# Changing a minibinder against a NifU domain protein

The target is the NIF system FeS cluster assembly NifU C-terminal domain-containing protein.

Target sequence: MQEQVQEVLNKLRPFLLRDGGDVELIDVDENGIVLLRLMGACGNCPSSTITLKAGIERALIAEVPGVREIEQVF

Starting binder sequence: SPPPSRARIRKFVDVVIRMFPGYRDELEAAFNHSLEALYALFEELRRMANAHQRRILSIQLRRVLQAIRAQQ

The predicted pose of the binder on its target:
């Protein structure tokens, strides 16, 4: 699961980097909770962060069997 | 799910340092000392955490405990 999550995040990173942001995978637990950190411009605006978190969550649930949700760390 | 590696647990420590920057030295010392020391410090910090921080620490505590059990 962790490798599949990283692969999806890697596909998303070019779009994040274009906007001055990035994402770091912290952990994927056995319950399908993905801990990730949004960095740079992506992490600095609460409303943009909420929308981006939802978009990343949707992409992960669609692409990686067993992913249930993400939790953002700072 | 396999127990987290030491490199993964280092990421947990960095996350917790960001939440509690005044505890950097204690967190570094606990990480370098033992998983049990780190678990105890994370548990202590959870008791003073806000709701979001407690969710993160609860997830991380479960993973550190998994690593402790794996070394036994």
């Amino acid at each position: 699961m962790q490798e599949q999550v990283q692969e999806v995040l890697n596909k998303l990173r070019p779009f994040l980097l274009r906007d001055g942001g990035d994402v770091e995978l912290i952990d994927v637990d056995e319950n399908g909770i993905v801990l990730l950190r949004l960095m740079g411009a992506c992490g600095n605006c609460p409303s943009s962060t909420i929308t981006l978190k939802a978009g990343i969550e949707r992409a992960l649930i669609a692409e990686v069997p067993g992913v249930r949700e993400i939790e953002q760390v700072f | 799910s396999p127990p987290p590696s030491r490199a993964r647990i280092r990421k947990f420590v960095d996350v917790v340092i960001r939440m509690f920057p005044g505890y950097r030295d204690e967190l570094e010392a606990a990480f370098n000392h033992s998983l049990e020391a780190l678990y105890a410090l994370f548990e202590e910090l959870r008791r003073m955490a806000n709701a979001h921080q407690r969710r993160i620490l609860s997830i991380q505590l479960r993973r550190v405990l998994q690593a402790i059990r794996a070394q036994q």

All structures and binding effects described here are predicted by computation, and none is measured.

1. Q: The binder's Ser1 rests against the target's Glu30, while Leu65 has no steady partner. Its His52 hydrogen-bonds to the target's Glu71 and Gln72 backbone and touches Phe74. Would S1H/H52K/L65R make a stronger or a weaker candidate?

A: Stronger, by prediction, and it becomes the running best. Lys52 keeps the backbone bond and forms a salt bridge with the target's Glu71, despite sitting near its Lys53. His1 bonds to the target's Val28 backbone and touches Asp29 and Glu30, while Arg65 finds no partner. The new charge pair or the added backbone bond may help, but their effects cannot be separated here.

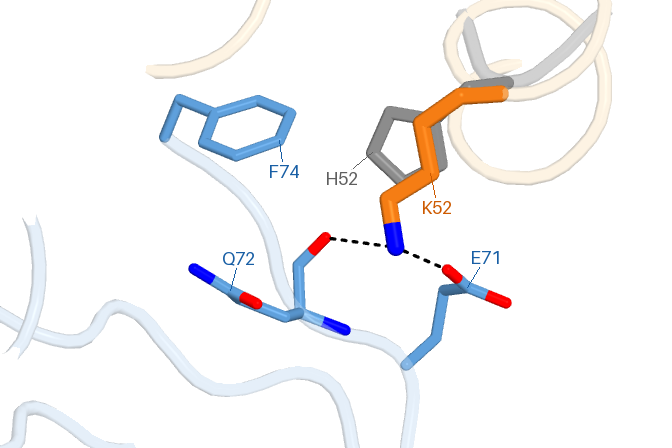
H52K, with the old side chain in gray, the new one in orange and the target's Glu71, Gln72 and Phe74 in blue. Only one of the repeated predictions is pictured each time, with dashes for its possible hydrogen bonds; the text counts only contacts that most of the models share.

2. Q: In binder helix 1, Arg8 hydrogen-bonds to the target's Gln2 and the backbone of Leu25 and Ile26, and Arg18 lies against the target's Arg37. In helix 4, Ile56 touches the target's Val73. After R8M/R18E/I56R, is binding expected to be more or less avid?

A: Far less avid, and the running best stays. The variant cannot be placed reliably on the target. Plausibly, methionine forfeits the hydrogen bonds of Arg8, and a charge at position 56 suits the nonpolar valine poorly.

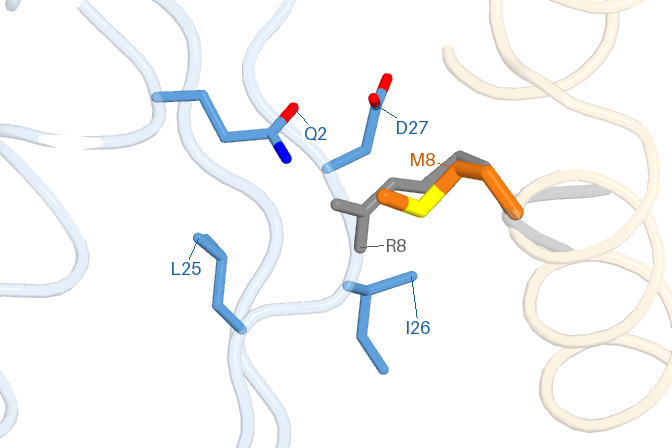
R8M, overlaid on the earlier design's pose, beside the target's Gln2, Leu25, Ile26 and Asp27.

3. Q: In binder helix 4, Ile59 sits against the target's Ile33, Leu35 and Glu71, and Arg63 pairs with the target's Asp27 and touches Asp29. Does I59N/R63K leave predicted binding increased, decreased or unchanged?

A: Greatly decreased, and neither change is kept. No dependable bound arrangement emerges. Polar asparagine probably fits badly against the hydrophobic strand residues, though lysine may also be a poor substitute for arginine's broad charged group.

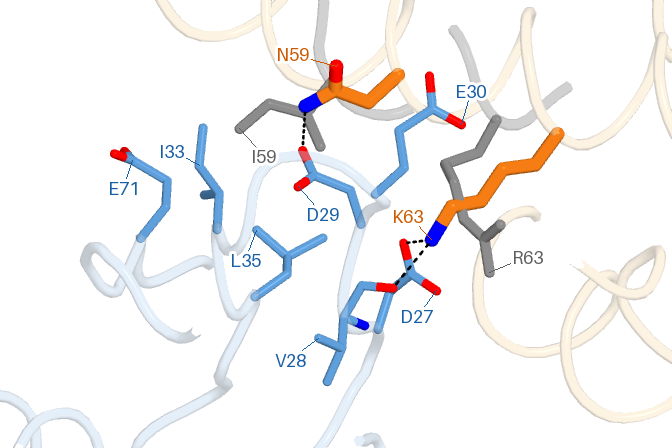
I59N/R63K among the target's Asp27, Asp29, Ile33, Leu35 and Glu71.

4. Q: The binder's Gln71, near the end of helix 4, makes no lasting contact with the target. Any binding penalty from Q71E?

A: None is predicted, and no bonus either, so the running best stands. The glutamate also has no steady partner, which likely explains why the added charge matters so little.

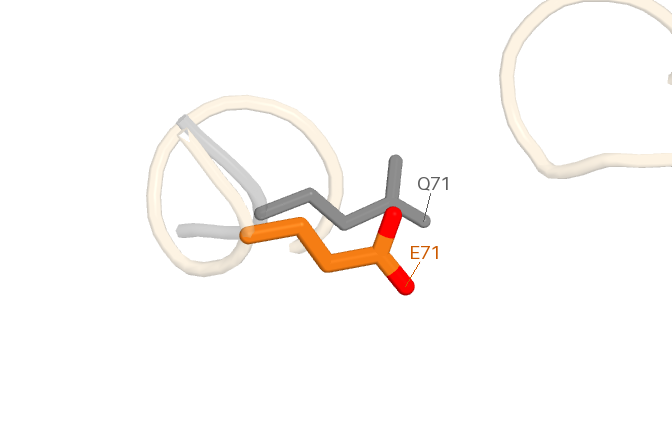
Q71E, with no target residue near enough to draw.

5. Q: Gln60, in binder helix 4, only grazes the target's Leu35. Is Q60M better, worse or the same as the running best for binding?

A: Better in the model, and the change is carried forward. Met60 settles against that leucine, suggesting that a flexible nonpolar side chain suits this spot better than an amide. Elsewhere, the binder's Arg8 gains a salt bridge to the target's Asp27, and the binder's Gln66 a hydrogen bond to the target's Glu30.

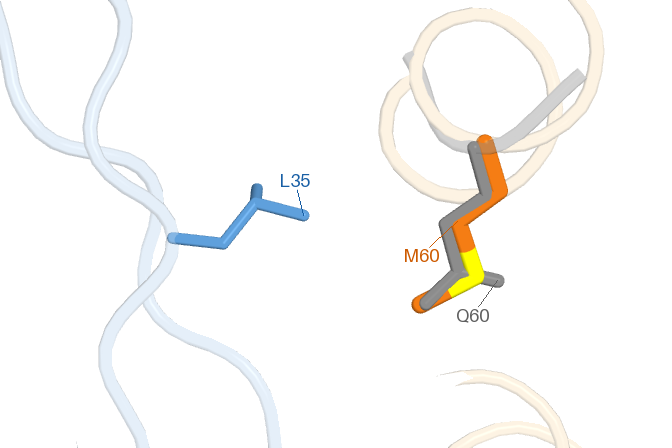
Q60M next to the target's Leu35.

6. Q: The binder's His1 bonds to the target's Val28 backbone, Ile9 has no steady partner, and Arg18 lies against the target's Arg37. Would H1S/I9L/R18S make a stronger or a weaker candidate?

A: Weaker, the prediction says, so it is set aside. Ser1 touches only the target's Glu30, which loses its bond to the binder's Gln66, and neither Leu9 nor Ser18 holds a contact. Separating two positive charges might sound helpful, but any relief seems outweighed, and no one change can be blamed.

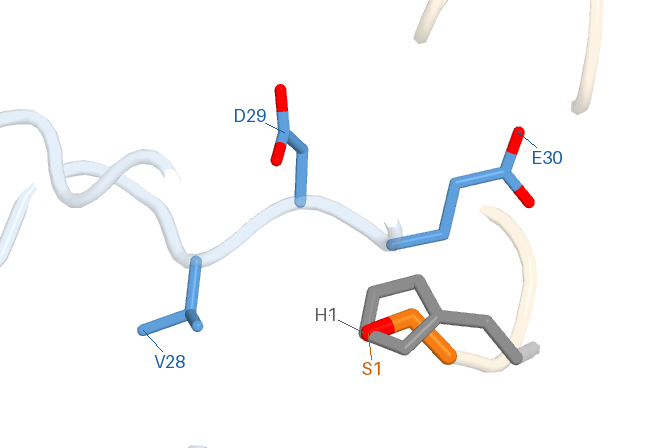
H1S beside the target's Val28, Asp29 and Glu30.

7. Q: The binder's Arg8 engages the target's Gln2, Ile26 and Asp27, while Met60 leans on the target's Leu35. After R8K/M60A, does the binder bind more or less avidly?

A: Less avidly, as computed, and the running best remains. Lys8 keeps the hydrogen bonds and salt bridge but no longer nestles against the target's Ile26, and Ala60 falls short of Leu35. The binder's His1 also loses its backbone bond, and its Phe12 shifts from the target's Ile26 to Leu35. Losing the methionine probably contributes, given its benefit in trial 5.

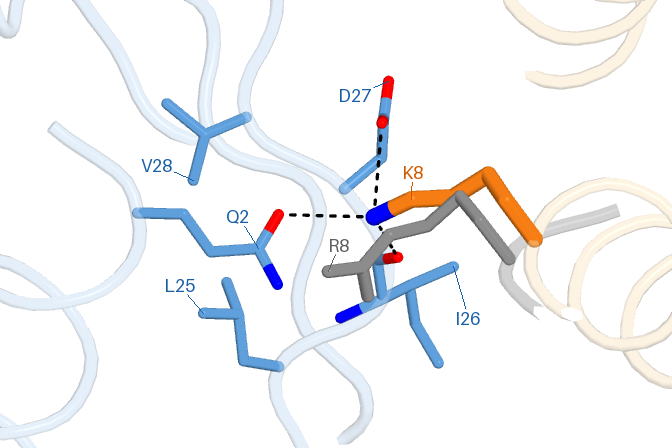
R8K with the target's Gln2 and Leu25 through Val28.

8. Q: The binder's His1 contacts the target's Val28, Asp29 and Glu30, and Phe12 lies over the target's Ile26 and Asp27. How would you classify binding after H1S/F12Y: increased, decreased or unchanged?

A: Increased, by prediction, and both changes enter the running best. Tyr12 keeps the ring's contacts and adds a hydrogen bond to the target's Asp27, while Ser1 merely brushes the surface. The tyrosine hydroxyl is the likelier source of the gain, since it offers the carboxylate a donor, although it is not tested alone.

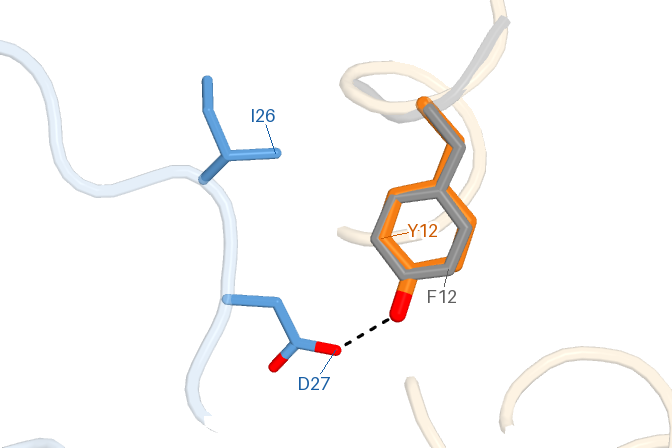
F12Y against the target's Ile26 and Asp27.

9. Q: The binder's Arg8 pairs with the target's Asp27 and bonds to Gln2 and the Ile26 backbone, while Arg18 touches the target's Arg37. Any binding penalty from R8E/R18G?

A: Yes, a large predicted penalty, and the variant is dropped. Glu8 still bonds to the target's Gln2 but loses the backbone bond and puts a negative charge beside Asp27. Gly18 makes no steady contact. Turning attraction into repulsion at position 8 is a likely cause.

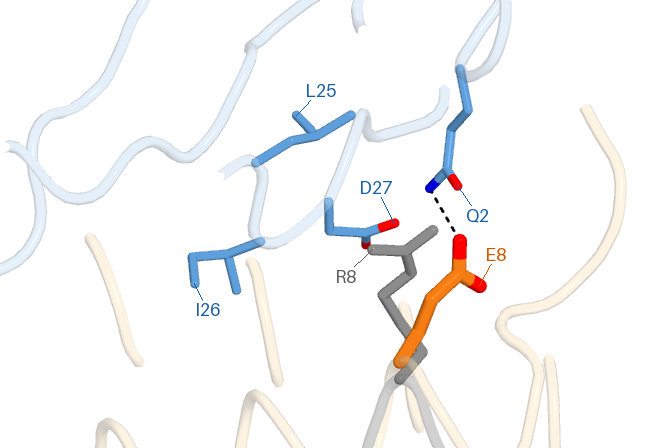
R8E near the target's Gln2, Leu25, Ile26 and Asp27.

10. Q: The binder's Arg18 adjoins the target's Arg37, and its Lys52 and Arg63 form salt bridges with the target's Glu71 and Asp27, respectively. Is R18W/K52R/R63Y better, worse or the same as the running best?

A: Far worse for predicted binding, so nothing is kept. The modelled complex is too uncertain to show new contacts. Tyrosine cannot replace the charge at position 63, which may matter, but the larger side chains at 18 and 52 could also interfere.

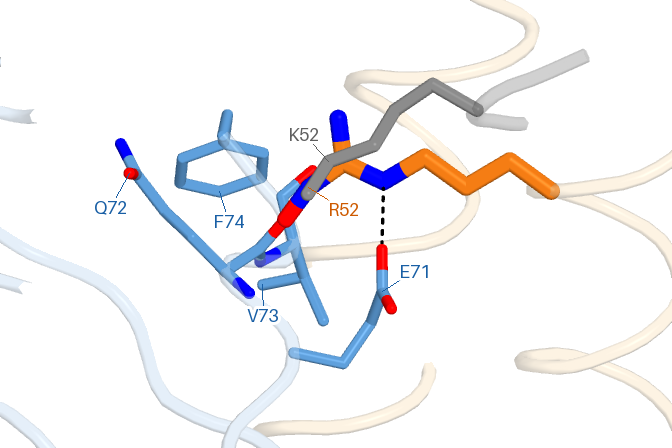
K52R alongside the target's Glu71, Gln72, Val73 and Phe74.

11. Q: The binder's Lys52 pairs with the target's Glu71 and bonds to its Gln72 backbone, close to its like-charged Lys53. Would K52L make a stronger or a weaker candidate?

A: Weaker, according to the model, and lysine stays. Leu52 touches the target's Phe74 but makes neither polar interaction, and the binder's Lys11 loses a bond to the target's Leu25 backbone. This single change suggests that polar bonding at position 52 is worth more than nonpolar contact, even with a like charge nearby.

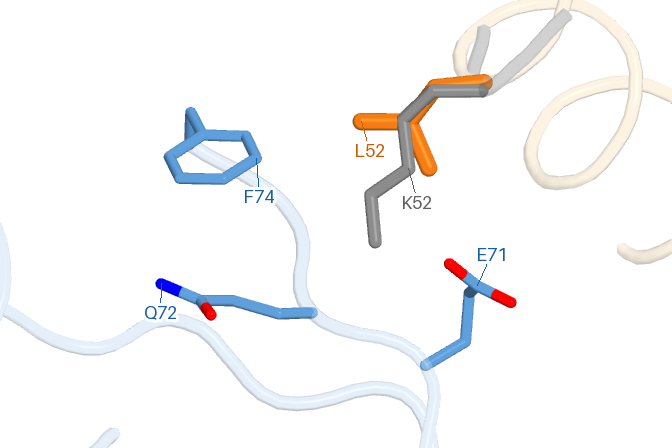
K52L with the target's Glu71, Gln72 and Phe74.

12. Q: The binder's Tyr12 bonds to the target's Asp27, Lys52 pairs with the target's Glu71, and Arg62 bridges the target's Asp29 and Glu30. After Y12R/K52R/R62Y, is binding expected to be more or less avid?

A: Much less avid, leaving the running best in place. The prediction settles on no trustworthy binding position. Losing the ring at 12 or the charge at 62 could explain this. K52R appears here and in trial 10, but always with other changes, so its own effect is unknown.

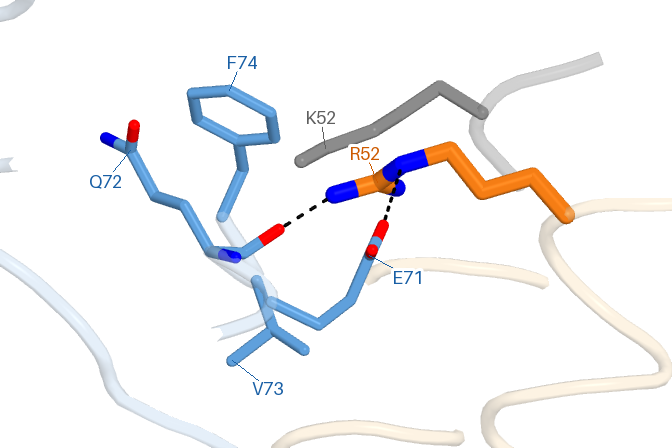
K52R beside the target's Glu71 through Phe74.

13. Q: Along binder helix 4, Arg55 pairs with the target's Glu71 and Arg62 with its Asp29 and Glu30, while Gln66 hydrogen-bonds to that same Glu30. Does R55Y/R62F/Q66L leave binding increased, decreased or unchanged?

A: Sharply decreased in the prediction, and the changes are discarded. No new contacts can be assigned with confidence. These acidic target residues probably need charged or polar partners, a role that aromatic rings and leucine fill poorly.

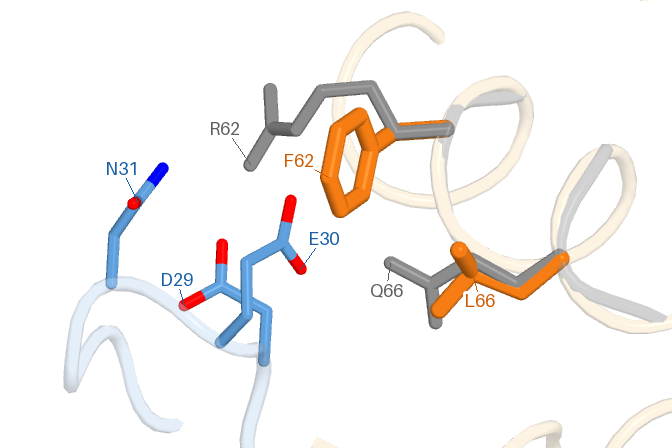
R62F/Q66L, superimposed on the earlier design's pose, near the target's Asp29, Glu30 and Asn31.

14. Q: The binder's Arg8 bonds to the target's Gln2, Ile26 backbone and Asp27, and Val15 rests on the target's Ile26 and Val73. Any binding penalty from R8M/V15R?

A: Yes, a heavy computed penalty, so the running best holds. Met8 touches the target's Asp27 but makes no polar bonds. Arg15 reaches the target's Val73 and Phe74, bonding to the latter's backbone, but leaves Ile26 and approaches the positive Arg37. The lost bonds and added repulsion likely outweigh the new contacts.

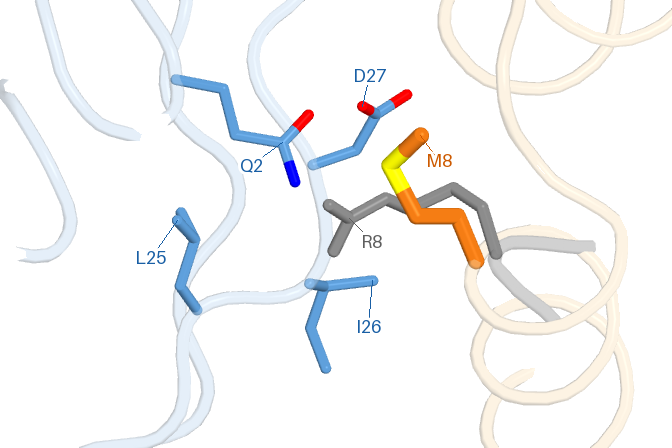
R8M facing the target's Gln2, Leu25, Ile26 and Asp27.

15. Q: The binder's Arg8 and Tyr12 both engage the target's Ile26 and Asp27. Its Lys11 pairs with the target's Glu24, bonds to the Leu25 backbone and touches Ile26. Is R8K/K11L/Y12H better, worse or the same as the running best?

A: About the same for predicted binding, and it is not adopted. Lys8 retains hydrogen bonds to the target's Gln2 and Ile26 backbone, His12 bonds to Asp27, and Leu11 touches only Ile26. The surviving hydrogen bonds may suffice, but the contacts do not fully explain why the lost salt bridges cost so little.

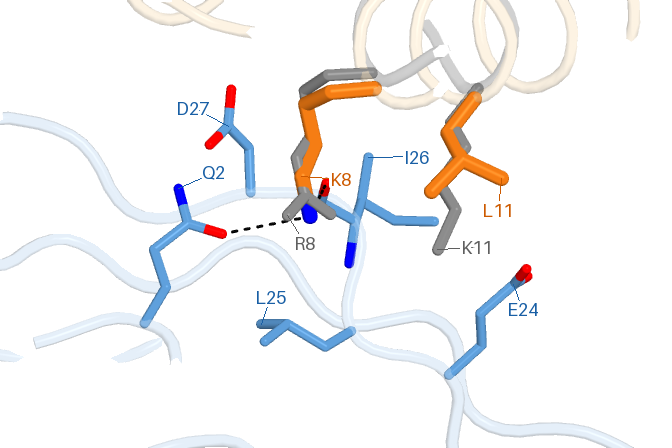
R8K/K11L with the target's Gln2 and Glu24 through Asp27.

16. Q: The binder's Arg8 and Lys52 form salt bridges with the target's Asp27 and Glu71, respectively, and Tyr12 hydrogen-bonds to that aspartate. Would R8Q/Y12F/K52H make a stronger or a weaker candidate?

A: Weaker, as modelled, and the running best is retained. Gln8 bonds to the target's Gln2 and Asp27 but misses the Ile26 backbone. Phe12 keeps only the ring contacts, and His52 meets the target's Glu71 with a hydrogen bond in place of a salt bridge. These lost or softened polar interactions may add up.

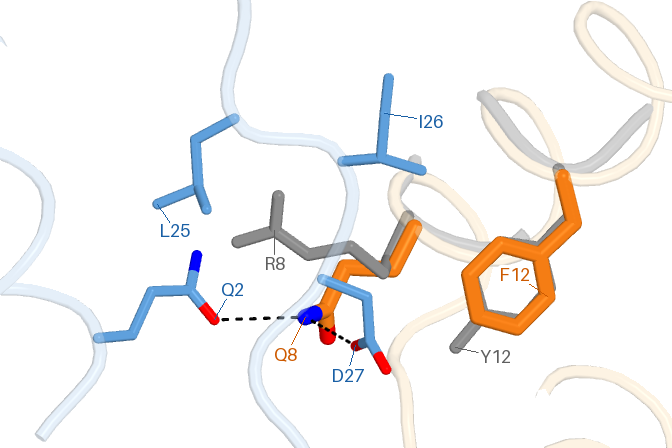
R8Q/Y12F near the target's Gln2, Leu25, Ile26 and Asp27.

17. Q: The binder's Arg8 and Arg63 both pair with the target's Asp27, and Lys11 pairs with the target's Glu24. After R8F/K11R/R63K, does the binder bind more or less avidly?

A: Far less avidly, by prediction, and none of the changes is kept. Phe8 simply lies against the target's Asp27, and Arg11 only skims the surface. Lys63 keeps its salt bridge and adds a bond to the target's Val28 backbone, so the polar bonds lost from helix 1 seem the likelier cause.

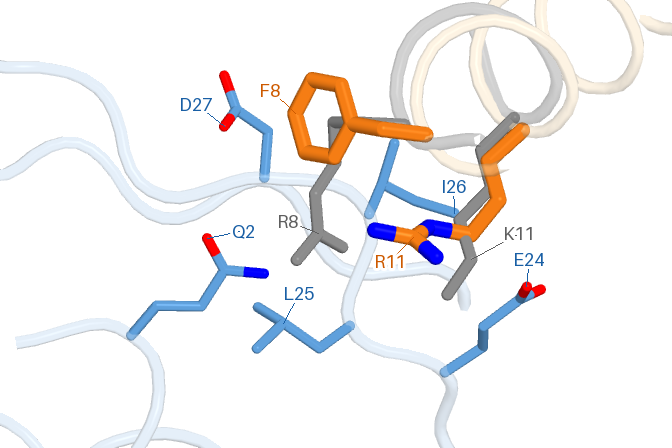
R8F/K11R beside the target's Gln2 and Glu24 through Asp27.

The best design overall comes from trial 8 and is predicted to bind far better than the starting binder. It carries F12Y/H52K/Q60M/L65R, with position 1 back to serine.

Final binder sequence: SPPPSRARIRKYVDVVIRMFPGYRDELEAAFNHSLEALYALFEELRRMANAKQRRILSIMLRRVRQAIRAQQ

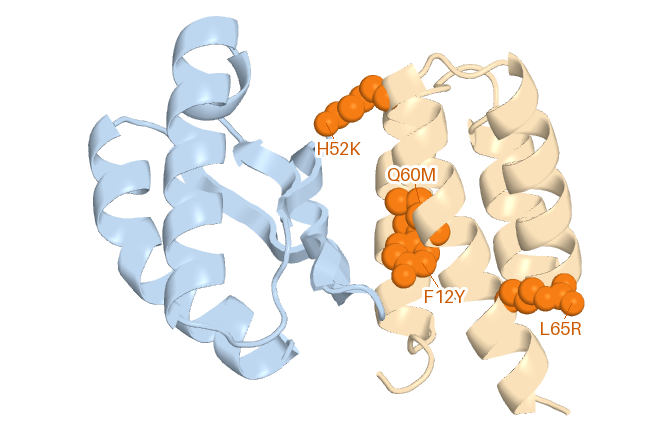
The whole final complex, with the target in pale blue, the binder in pale orange and the side chains that differ from the start as orange spheres.

The predictions favor a binder that covers the target's nonpolar strand residues and offers positive charges or hydrogen-bond donors to the acids around them. On binder helix 1, position 8 favors a long positive side chain that reaches the target's Gln2, Ile26 backbone and Asp27: arginine, or lysine in some settings. Position 12 suits a ring that can hydrogen-bond to Asp27, such as tyrosine. The binder's Val15 covers the target's Ile26 and Val73, while the charge of its Lys11 appears dispensable in at least one combination.

On helix 4, the predictions favor Lys52 and Arg55 opposite the target's Glu71, and Arg62, Arg63 and Gln66 along the target's Asp27, Asp29 and Glu30. Between these groups, the binder's Ile56 and Ile59 cover the target's Val73, Ile33 and Leu35. Methionine is favored over glutamine at 60, though its contact with Leu35 is not a steady feature of the final model.

The clearest change to avoid, because it is tested alone, is leucine in place of the binder's Lys52. Combined changes also argue against acidic or nonpolar residues at 8, polar or charged ones at 15, 56 and 59, and aromatic rings in place of the arginines at 55, 62 and 63.